The starting design is an antibody Fv, modelled against a lipoate-protein ligase from Thermoprotei. It lies across a helix of the target and reaches the strands beside it.

Target sequence: MVEVEVTCRETFRSSKGKTVTVTAVIREGRVVEARLTGDFFVSDDSLFERLEATLSGRDCEGLKSLRLPRVLIGADEGEVVRALLRCLNC

Starting design: VH: QVQLQQSGAELVKPGASVKLSCTPSGFTFLDLTIQWVKQRPEQGLEWIGRIKARSGSTKYDPKFQGKATITADTSSNTAYLQLSSLTSEDTAVYYCASKSRMSPNPFVMAYWGQGTTVTVSS VL: DIEMTQSPSSLGVSVGEKVTMSCKSSQNLYDILSGQNELAWYQQKPGQSPKLLIYWASTRASGVPDRFTGTGSGTDFTLTISSVKAEDLAVYYCQQVLKVPFTFGAGTKLELK

Folding the sequences together gives this model.
Amino acid sequence: MVEVEVTCRETFRSSKGKTVTVTAVIREGRVVEARLTGDFFVSDDSLFERLEATLSGRDCEGLKSLRLPRVLIGADEGEVVRALLRCLNC
Amino acid sequence: QVQLQQSGAELVKPGASVKLSCTPSGFTFLDLTIQWVKQRPEQGLEWIGRIKARSGSTKYDPKFQGKATITADTSSNTAYLQLSSLTSEDTAVYYCASKSRMSPNPFVMAYWGQGTTVTVSS
Amino acid sequence: DIEMTQSPSSLGVSVGEKVTMSCKSSQNLYDILSGQNELAWYQQKPGQSPKLLIYWASTRASGVPDRFTGTGSGTDFTLTISSVKAEDLAVYYCQQVLKVPFTFGAGTKLELK
Repeated sequence: MVEVEVTCRETFRSSKGKTVTVTAVIREGRVVEARLTGDFFVSDDSLFERLEATLSGRDCEGLKSLRLPRVLIGADEGEVVRALLRCLNC
Repeated sequence: QVQLQQSGAELVKPGASVKLSCTPSGFTFLDLTIQWVKQRPEQGLEWIGRIKARSGSTKYDPKFQGKATITADTSSNTAYLQLSSLTSEDTAVYYCASKSRMSPNPFVMAYWGQGTTVTVSS
Repeated sequence: DIEMTQSPSSLGVSVGEKVTMSCKSSQNLYDILSGQNELAWYQQKPGQSPKLLIYWASTRASGVPDRFTGTGSGTDFTLTISSVKAEDLAVYYCQQVLKVPFTFGAGTKLELK
């Protein structure tokens, strides 16, 4: 079966003045994969990978209810979630 | 019915290379993280590494850097583990494992292949 | 690397007995993103592939009988089988899935007397 996927790319400037890009693969109203790129750091590569994994599989309600701790340096996790919400038009 | 089908047993000589395959069914391949695990005879499990099928992104245990190469072919929906410069220490059963798209942790191994036995002998 | 230490290495038990086995990690396995301890338990019966029993330290995977209970947090984890059945003969492995490499313990072998 072929599932329709849409790739969404949202670029924003963080509160620290850094450029952050969120790339999301959308299928059936869900973020099936999210990737973050830009001028930011994480304390641990595994933590970053788990951050991206935590964003995956979520629909609008799942994203709206998501509370992320601060794990990025130079980027705002709240802005990442809002970018994904824009990708889903919610 | 979800399944990870692995390739058949290999008998190989030291110094050679071998490429093992893992073909999931009942999954959307691009959504998978496929992981590889080594189990030497009468010994425990060792995590080798994983690949994200969509991006091709890999991570390895440093002990397997240079020994193992994990790839995925999206046209055949198959992941591969290549082992190079084989020695007797590489004689083991090799498993692939995965989770479903919506699992709460992407690295918990909810589904396992049947294992591929690699025997390295002179 | 996070080291995983399982004890005992083997256990001899009779059908109907309660068994408890330990898994200790060299680092705290609490994941601030999930709010869970990223510890899994697997069962491997002779000649078979491993089977997931428990994830998040205490959550049973689908189809796993109630007699299997995972407890613990942080660095200290326990798998309990409340009443052992003959089919529970296996090696039991813990694995941390918090930090690459996702290391396994050496296993606890359950043998029936």

Binder residues are marked VH or VL and numbered sequentially along each chain, not by an antibody convention. Every structure and outcome here comes from computer prediction, not measurement.

On the helix, target Arg50 forms salt bridges with VL Asp31 and Glu38, and target Glu49 with VH Arg50 and Lys52. VH Pro106 and Phe107 rest on target Ala53 and Glu49, respectively, while VL Ile32 and Leu33 cover target Leu47 and Pro69. Toward the strands, VH Asp31 pairs with target Arg27, and VH Arg54 with target Glu5 and Glu33.

Which better describes the design with VH Pro106Lys: a stronger predicted binder than the start, or a weaker one?

Result: A much stronger one. Proline in CDR-H3 only packs against target Ala53. Lysine keeps that contact and donates hydrogen bonds to the backbone of Ala53 and Ser56, which proline cannot do and which plausibly explains the gain. Nearby, VH Arg101 now pairs with target Glu33, and VH Met102 meets target Val32. This becomes the best design so far.

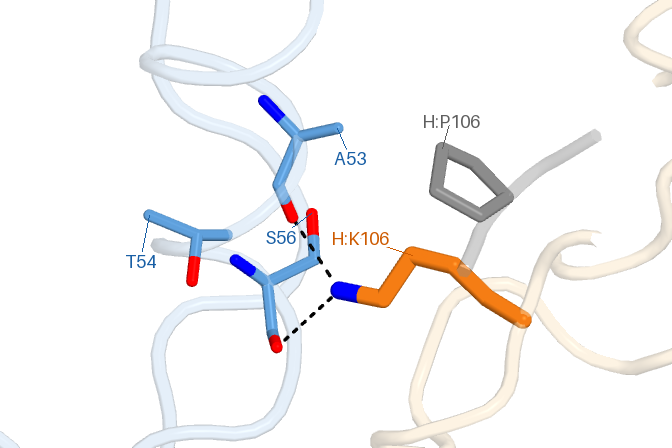
VH Pro106Lys, with the old side chain gray, the new one orange, and target Ala53, Thr54 and Ser56 blue. Only one of the repeated predictions is pictured each time, with dashes for its possible hydrogen bonds; the text goes by what most predictions agree on, which may be fewer bonds.

Should we consider VL Asp31Glu with VL Leu33Ile a predicted downgrade from the best design so far?

Result: No, essentially a lateral move. In CDR-L1, glutamate still lies against target Arg50 but lacks aspartate's salt bridge. Isoleucine keeps leucine's contacts with target Arg50, Leu51 and Pro69 and adds Leu47 and Thr54. Extra packing may offset the lost charge pair, or neither may matter much. Neither edit is kept.

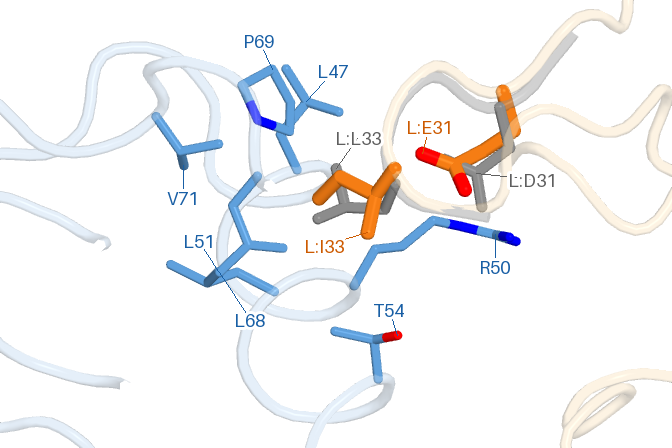
VL Asp31Glu and Leu33Ile near target Leu47, Arg50, Leu51, Thr54 and Pro69.

Is predicted binding better after VH Phe107Gln, or not?

Result: No, it is far worse. In the best design so far, this CDR-H3 ring rests on target Arg50 and Ala53. Glutamine only grazes Ala53, and neighbouring VH Lys106 loses its hydrogen bond to that residue. A flexible polar side chain seems a poor substitute for a broad aromatic face. Phenylalanine stays.

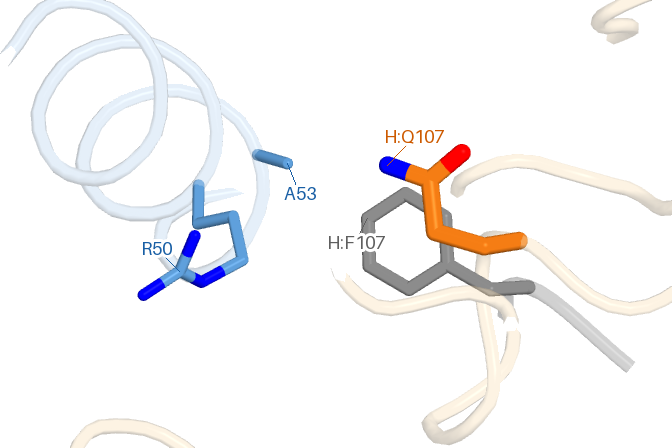
VH Phe107Gln beside target Arg50 and Ala53.

Do VH Asp31Asn and VH Arg54Asp together make a stronger predicted binder than the best design so far, or a weaker one?

Result: A far weaker one, with no reliable placement on the target. Asparagine removes the CDR-H1 charge that pairs with target Arg27. In CDR-H2, aspartate puts a negative charge where arginine pairs with target Glu5 and Glu33. Either could hurt, and both are dropped.

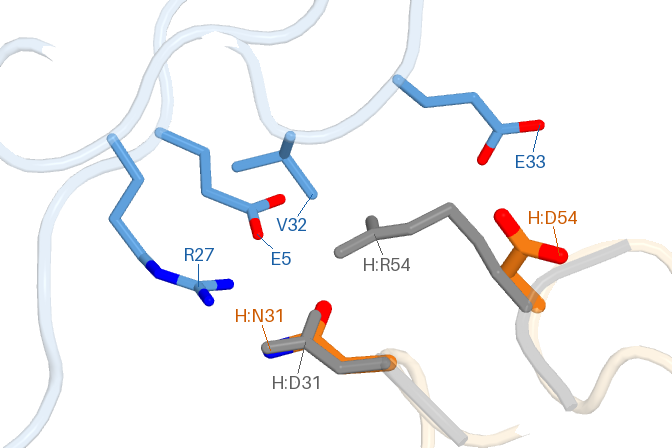
VH Asp31Asn and Arg54Asp, laid onto the earlier pose, near target Glu5, Arg27 and Glu33.

Is the design with VH Thr28Ile and VH Ser55Thr expected to be a step down from the best design so far?

Result: No, a step up. Isoleucine, like the threonine before it, only brushes target Arg27. Serine at 55 has no consistent contact, and its replacement just reaches target Glu33. VH Arg54 trades its salt bridge with Glu33 for packing. These small shifts do not explain the gain or tell us which edit supplies it. Both are carried forward.

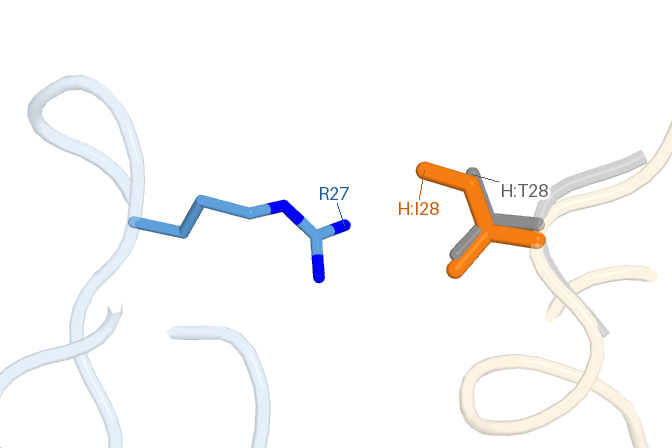
VH Thr28Ile beside target Arg27.

Does predicted binding improve with VL Leu33Val, or not?

Result: No, it is about unchanged. The shorter valine still meets target Arg50 and Pro69 and exchanges Leu51 for Thr54. This largely nonpolar patch appears to accept either aliphatic shape. We keep leucine.

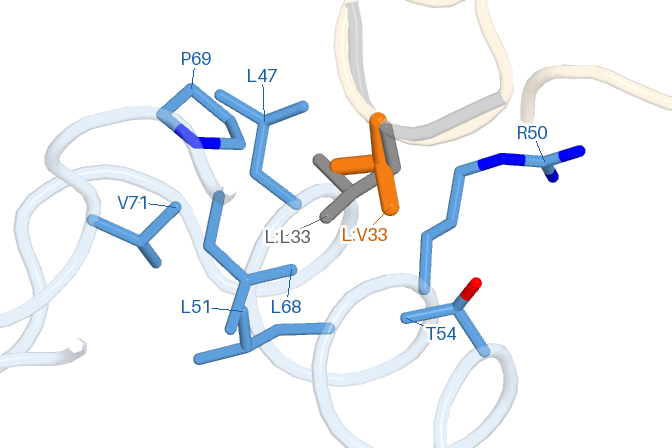
VL Leu33Val among target Arg50, Leu51, Thr54 and Pro69.

With VL Leu33Tyr and VL Glu38Asp, do we expect stronger or weaker binding than from the best design so far?

Result: Much weaker. Tyrosine keeps leucine's contacts and adds target Thr54 and Leu68, and aspartate retains the salt bridge to target Arg50. Yet VH Lys106 loses its hydrogen bond to target Ala53, and VL Asp31 and Ile32 lose packing on target Arg50 and Leu47, respectively. The bulky ring may displace its neighbours, or the shorter acid may tug the loop. Both edits are set aside.

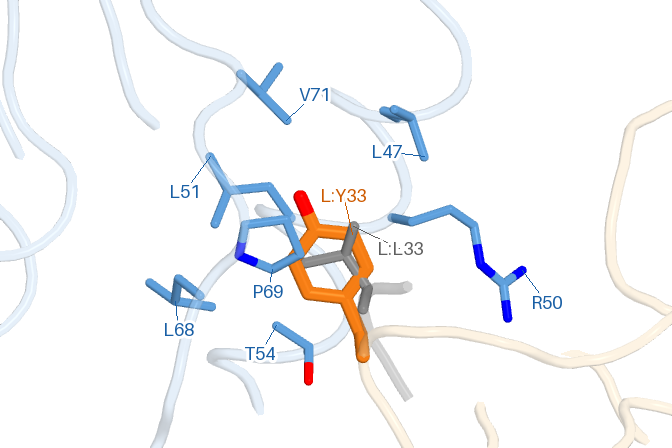
VL Leu33Tyr among target Arg50, Leu51, Thr54, Leu68 and Pro69.

Would VH Arg50Ile with VH Phe107Gly count as a predicted downgrade from the best design so far?

Result: Yes, a large one, and no dependable complex emerges. Isoleucine cannot replace the CDR-H2 salt bridge to target Glu49, and glycine leaves no side chain to cover target Arg50 and Ala53. Since an edit at 107 alone can be so costly, we cannot say how much the salt bridge matters. Neither edit stays.

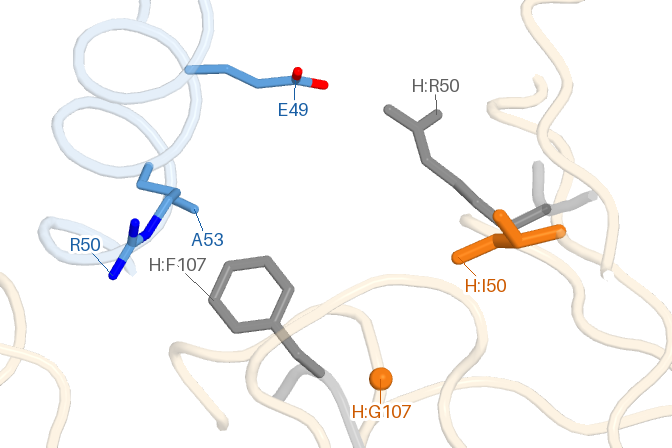
VH Arg50Ile and Phe107Gly near target Glu49, Arg50 and Ala53.

Is modelled binding better after VH Arg101Lys, or not?

Result: No, it is worse. Lysine preserves this CDR-H3 position's salt bridge to target Glu33, and VH Lys52 even gains one to target Glu49. The contacts do not account for the decline, but they suggest that charge pairing is not all that counts here. The edit is dropped.

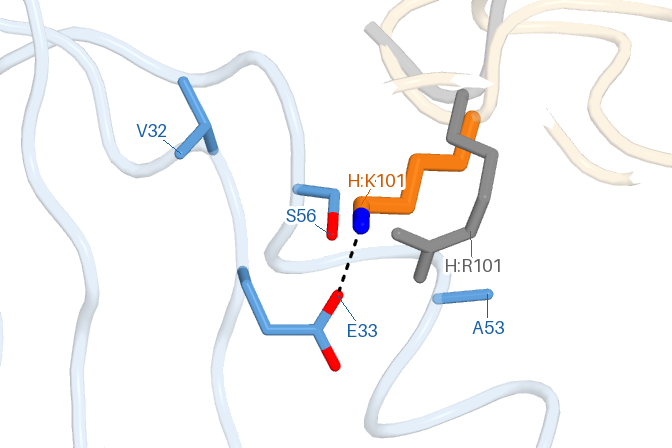
VH Arg101Lys near target Val32, Glu33, Ala53 and Ser56.

Compared with the best design so far, is VH Lys59Tyr predicted to bind more strongly or more weakly?

Result: More weakly. This CDR-H2 lysine now only skims target Glu49, and tyrosine finds no lasting contact, though VH Lys52 again gains a salt bridge to Glu49. Perhaps a positive charge near this acidic surface helps even without close pairing. Lysine remains.

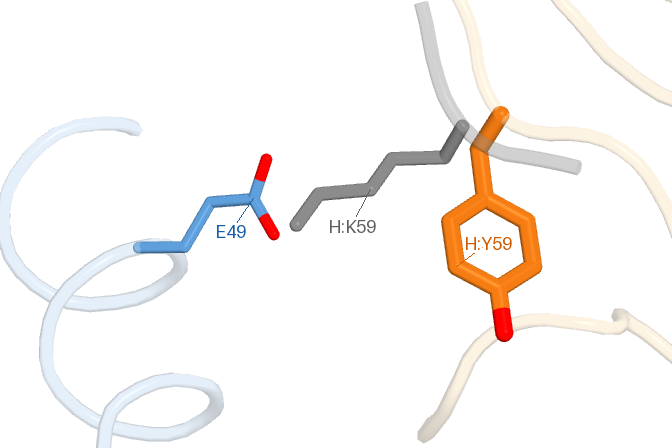
VH Lys59Tyr near target Glu49.

Should VH Lys106Asn with VL Asp31Trp be called a predicted step down from the best design so far?

Result: Yes, a long step down. Asparagine loses lysine's hydrogen bonds to target Ala53 and Ser56 and scarcely reaches target Arg50. Tryptophan spreads over target Leu47, Arg50 and Pro69 but gives up the salt bridge. The binder shifts, with VL Lys99 gaining contacts to target Asp44 and Ser46. The new contacts apparently cannot replace the old, though we cannot divide the loss between the edits. Neither is kept.

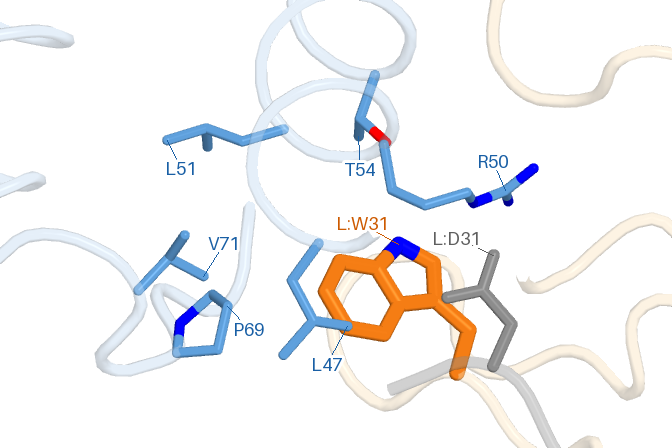
VL Asp31Trp near target Leu47, Arg50 and Pro69.

Do VH Phe107Met and VL Asp31Gly improve predicted binding, or not?

Result: No, they make it far worse, and the binder's position becomes uncertain. Methionine is hydrophobic but lacks the flat ring that lies on target Arg50, while glycine removes an acid paired with the same arginine. Disturbing that residue's partners on both chains is a plausible cause. Both edits are discarded.

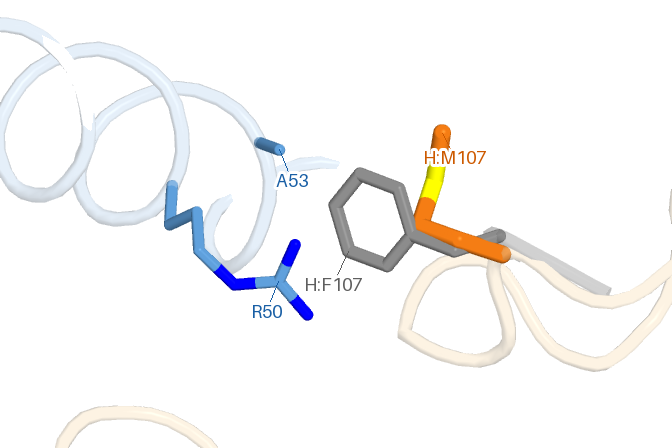
VH Phe107Met, laid onto the earlier pose, beside target Arg50 and Ala53.

Which describes the design with VH Asp31Phe and VL Ile32Thr: a stronger predicted binder than the best design so far, or a weaker one?

Result: A much weaker one, without a trustworthy pose. Phenylalanine removes an acid awkwardly close to target Glu5, but also its salt bridge to target Arg27. Threonine is smaller and more polar than the isoleucine covering target Leu47 and Pro69. Either loss could be responsible, and neither edit goes forward.

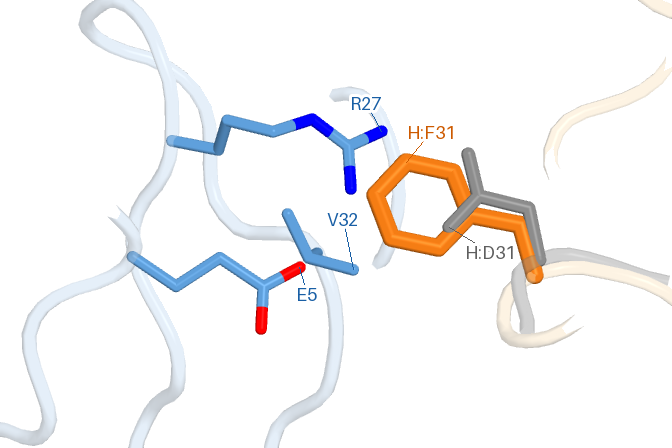
VH Asp31Phe, laid onto the earlier pose, near target Glu5, Arg27 and Val32.

Is VH Phe107Pro an expected downgrade from the best design so far?

Result: Yes, a severe one. Proline makes no sustained contact where phenylalanine covers target Arg50 and Ala53. VH Lys106 also loses its hold on Ala53, suggesting that position 107 helps seat its neighbour. Phenylalanine stays.

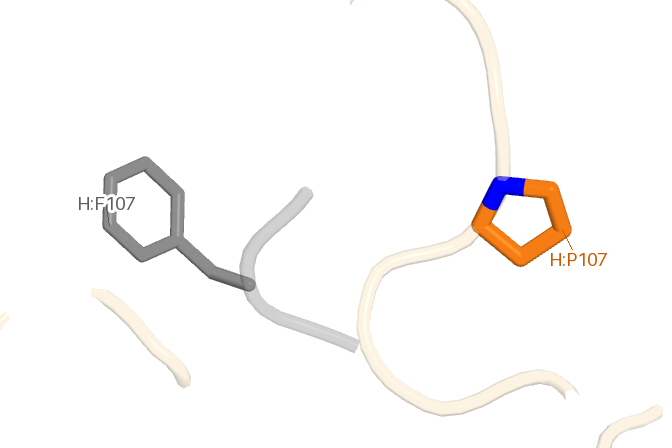
VH Phe107Pro, with the old binder laid onto the new pose and no target residue close enough to draw.

Is computed binding better after VL Leu33Val with VL Leu98Ile, or not?

Result: No, it is much the same. Valine again trades target Leu51 for Thr54. In CDR-L3, isoleucine keeps leucine's packing and backbone hydrogen bond with target Arg50, as we might expect when a bond uses the main chain and the side chains are similar. Neither edit is adopted.

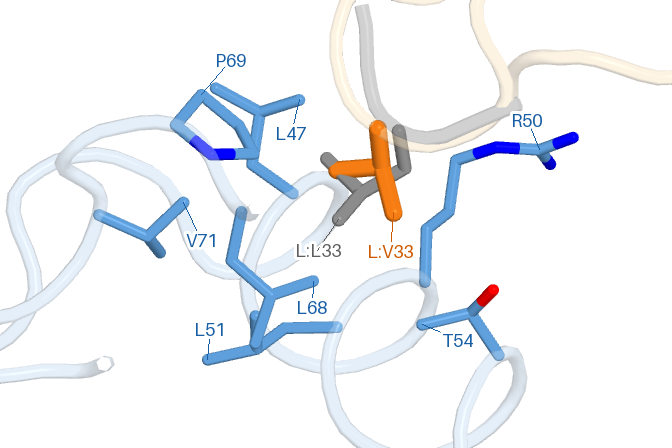
VL Leu33Val near target Arg50, Leu51, Thr54 and Pro69.

Does VH Phe107Ala give a stronger predicted binder than the best design so far, or a weaker one?

Result: A far weaker one, with no convincing placement. Alanine effectively deletes the ring that covers target Arg50 and Ala53, without adding polarity or proline's backbone constraint. This points to the ring itself as important, and we keep it.

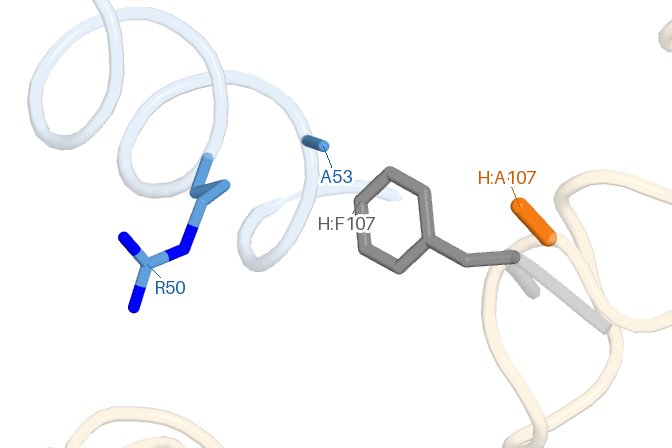
VH Phe107Ala beside target Arg50 and Ala53.

Should we regard VH Arg101Ile with VL Leu33Val as a predicted downgrade from the best design so far?

Result: No, an upgrade. Isoleucine gives up the salt bridge to target Glu33 and packs against target Val32 and Ser56. Valine meets target Arg50, Leu51 and Thr54, leaving Pro69. Because VL Leu33Val alone changes little, the gain probably comes from position 101, where nonpolar packing seems to serve better than either arginine's or lysine's charge pair. Both edits are kept.

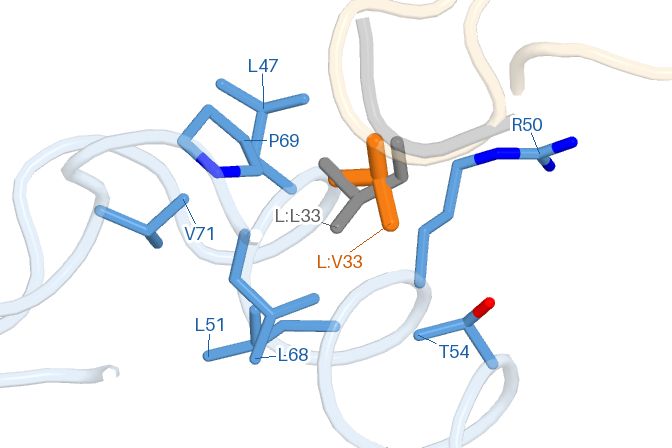
VL Leu33Val among target Arg50, Leu51, Thr54 and Pro69.

This design is the best overall, with a confidently modelled interface and far better predicted binding than the start. It carries VH Thr28Ile, Ser55Thr, Arg101Ile and Pro106Lys, and VL Leu33Val.

Final design: VH: QVQLQQSGAELVKPGASVKLSCTPSGFIFLDLTIQWVKQRPEQGLEWIGRIKARTGSTKYDPKFQGKATITADTSSNTAYLQLSSLTSEDTAVYYCASKSIMSPNKFVMAYWGQGTTVTVSS VL: DIEMTQSPSSLGVSVGEKVTMSCKSSQNLYDIVSGQNELAWYQQKPGQSPKLLIYWASTRASGVPDRFTGTGSGTDFTLTISSVKAEDLAVYYCQQVLKVPFTFGAGTKLELK

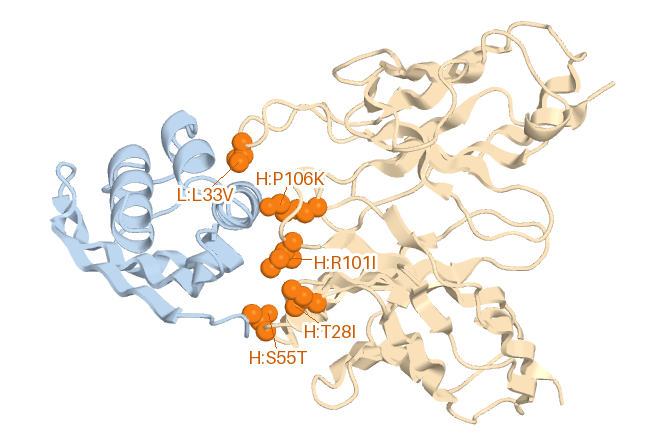
The final complex, with the target pale blue, the binder pale orange, and side chains that differ from the start as orange spheres.

What, then, does this target want? The predictions favor surrounding target Arg50 with the aromatic ring of VH Phe107, the acids VL Asp31 and Glu38, and backbone hydrogen bonds from VL Val97 and Leu98. They favor a long hydrogen-bond donor, lysine, at VH 106 to reach the backbone of target Ala53 and Ser56. Nonpolar side chains suit VH 101 and 102, against target Val32, and VL 32 and 33, against the patch around target Leu47, Leu51 and Pro69. At VL 33, leucine and valine serve about equally, and isoleucine also appears tolerated.

The favored designs also keep complementary charges: VH Arg50, Lys52 and Lys59 near target Glu49, VH Arg54 by target Glu5, and VH Asp31 by target Arg27. The evidence for these is less direct, as most are edited only in pairs or not at all. Above all, the predictions argue against replacing VH Phe107. They also discourage lysine at VH 101, tyrosine at VH 59 and, more tentatively, bulky aromatics at VL 31 and 33, where touching more of the target comes with lost contacts elsewhere.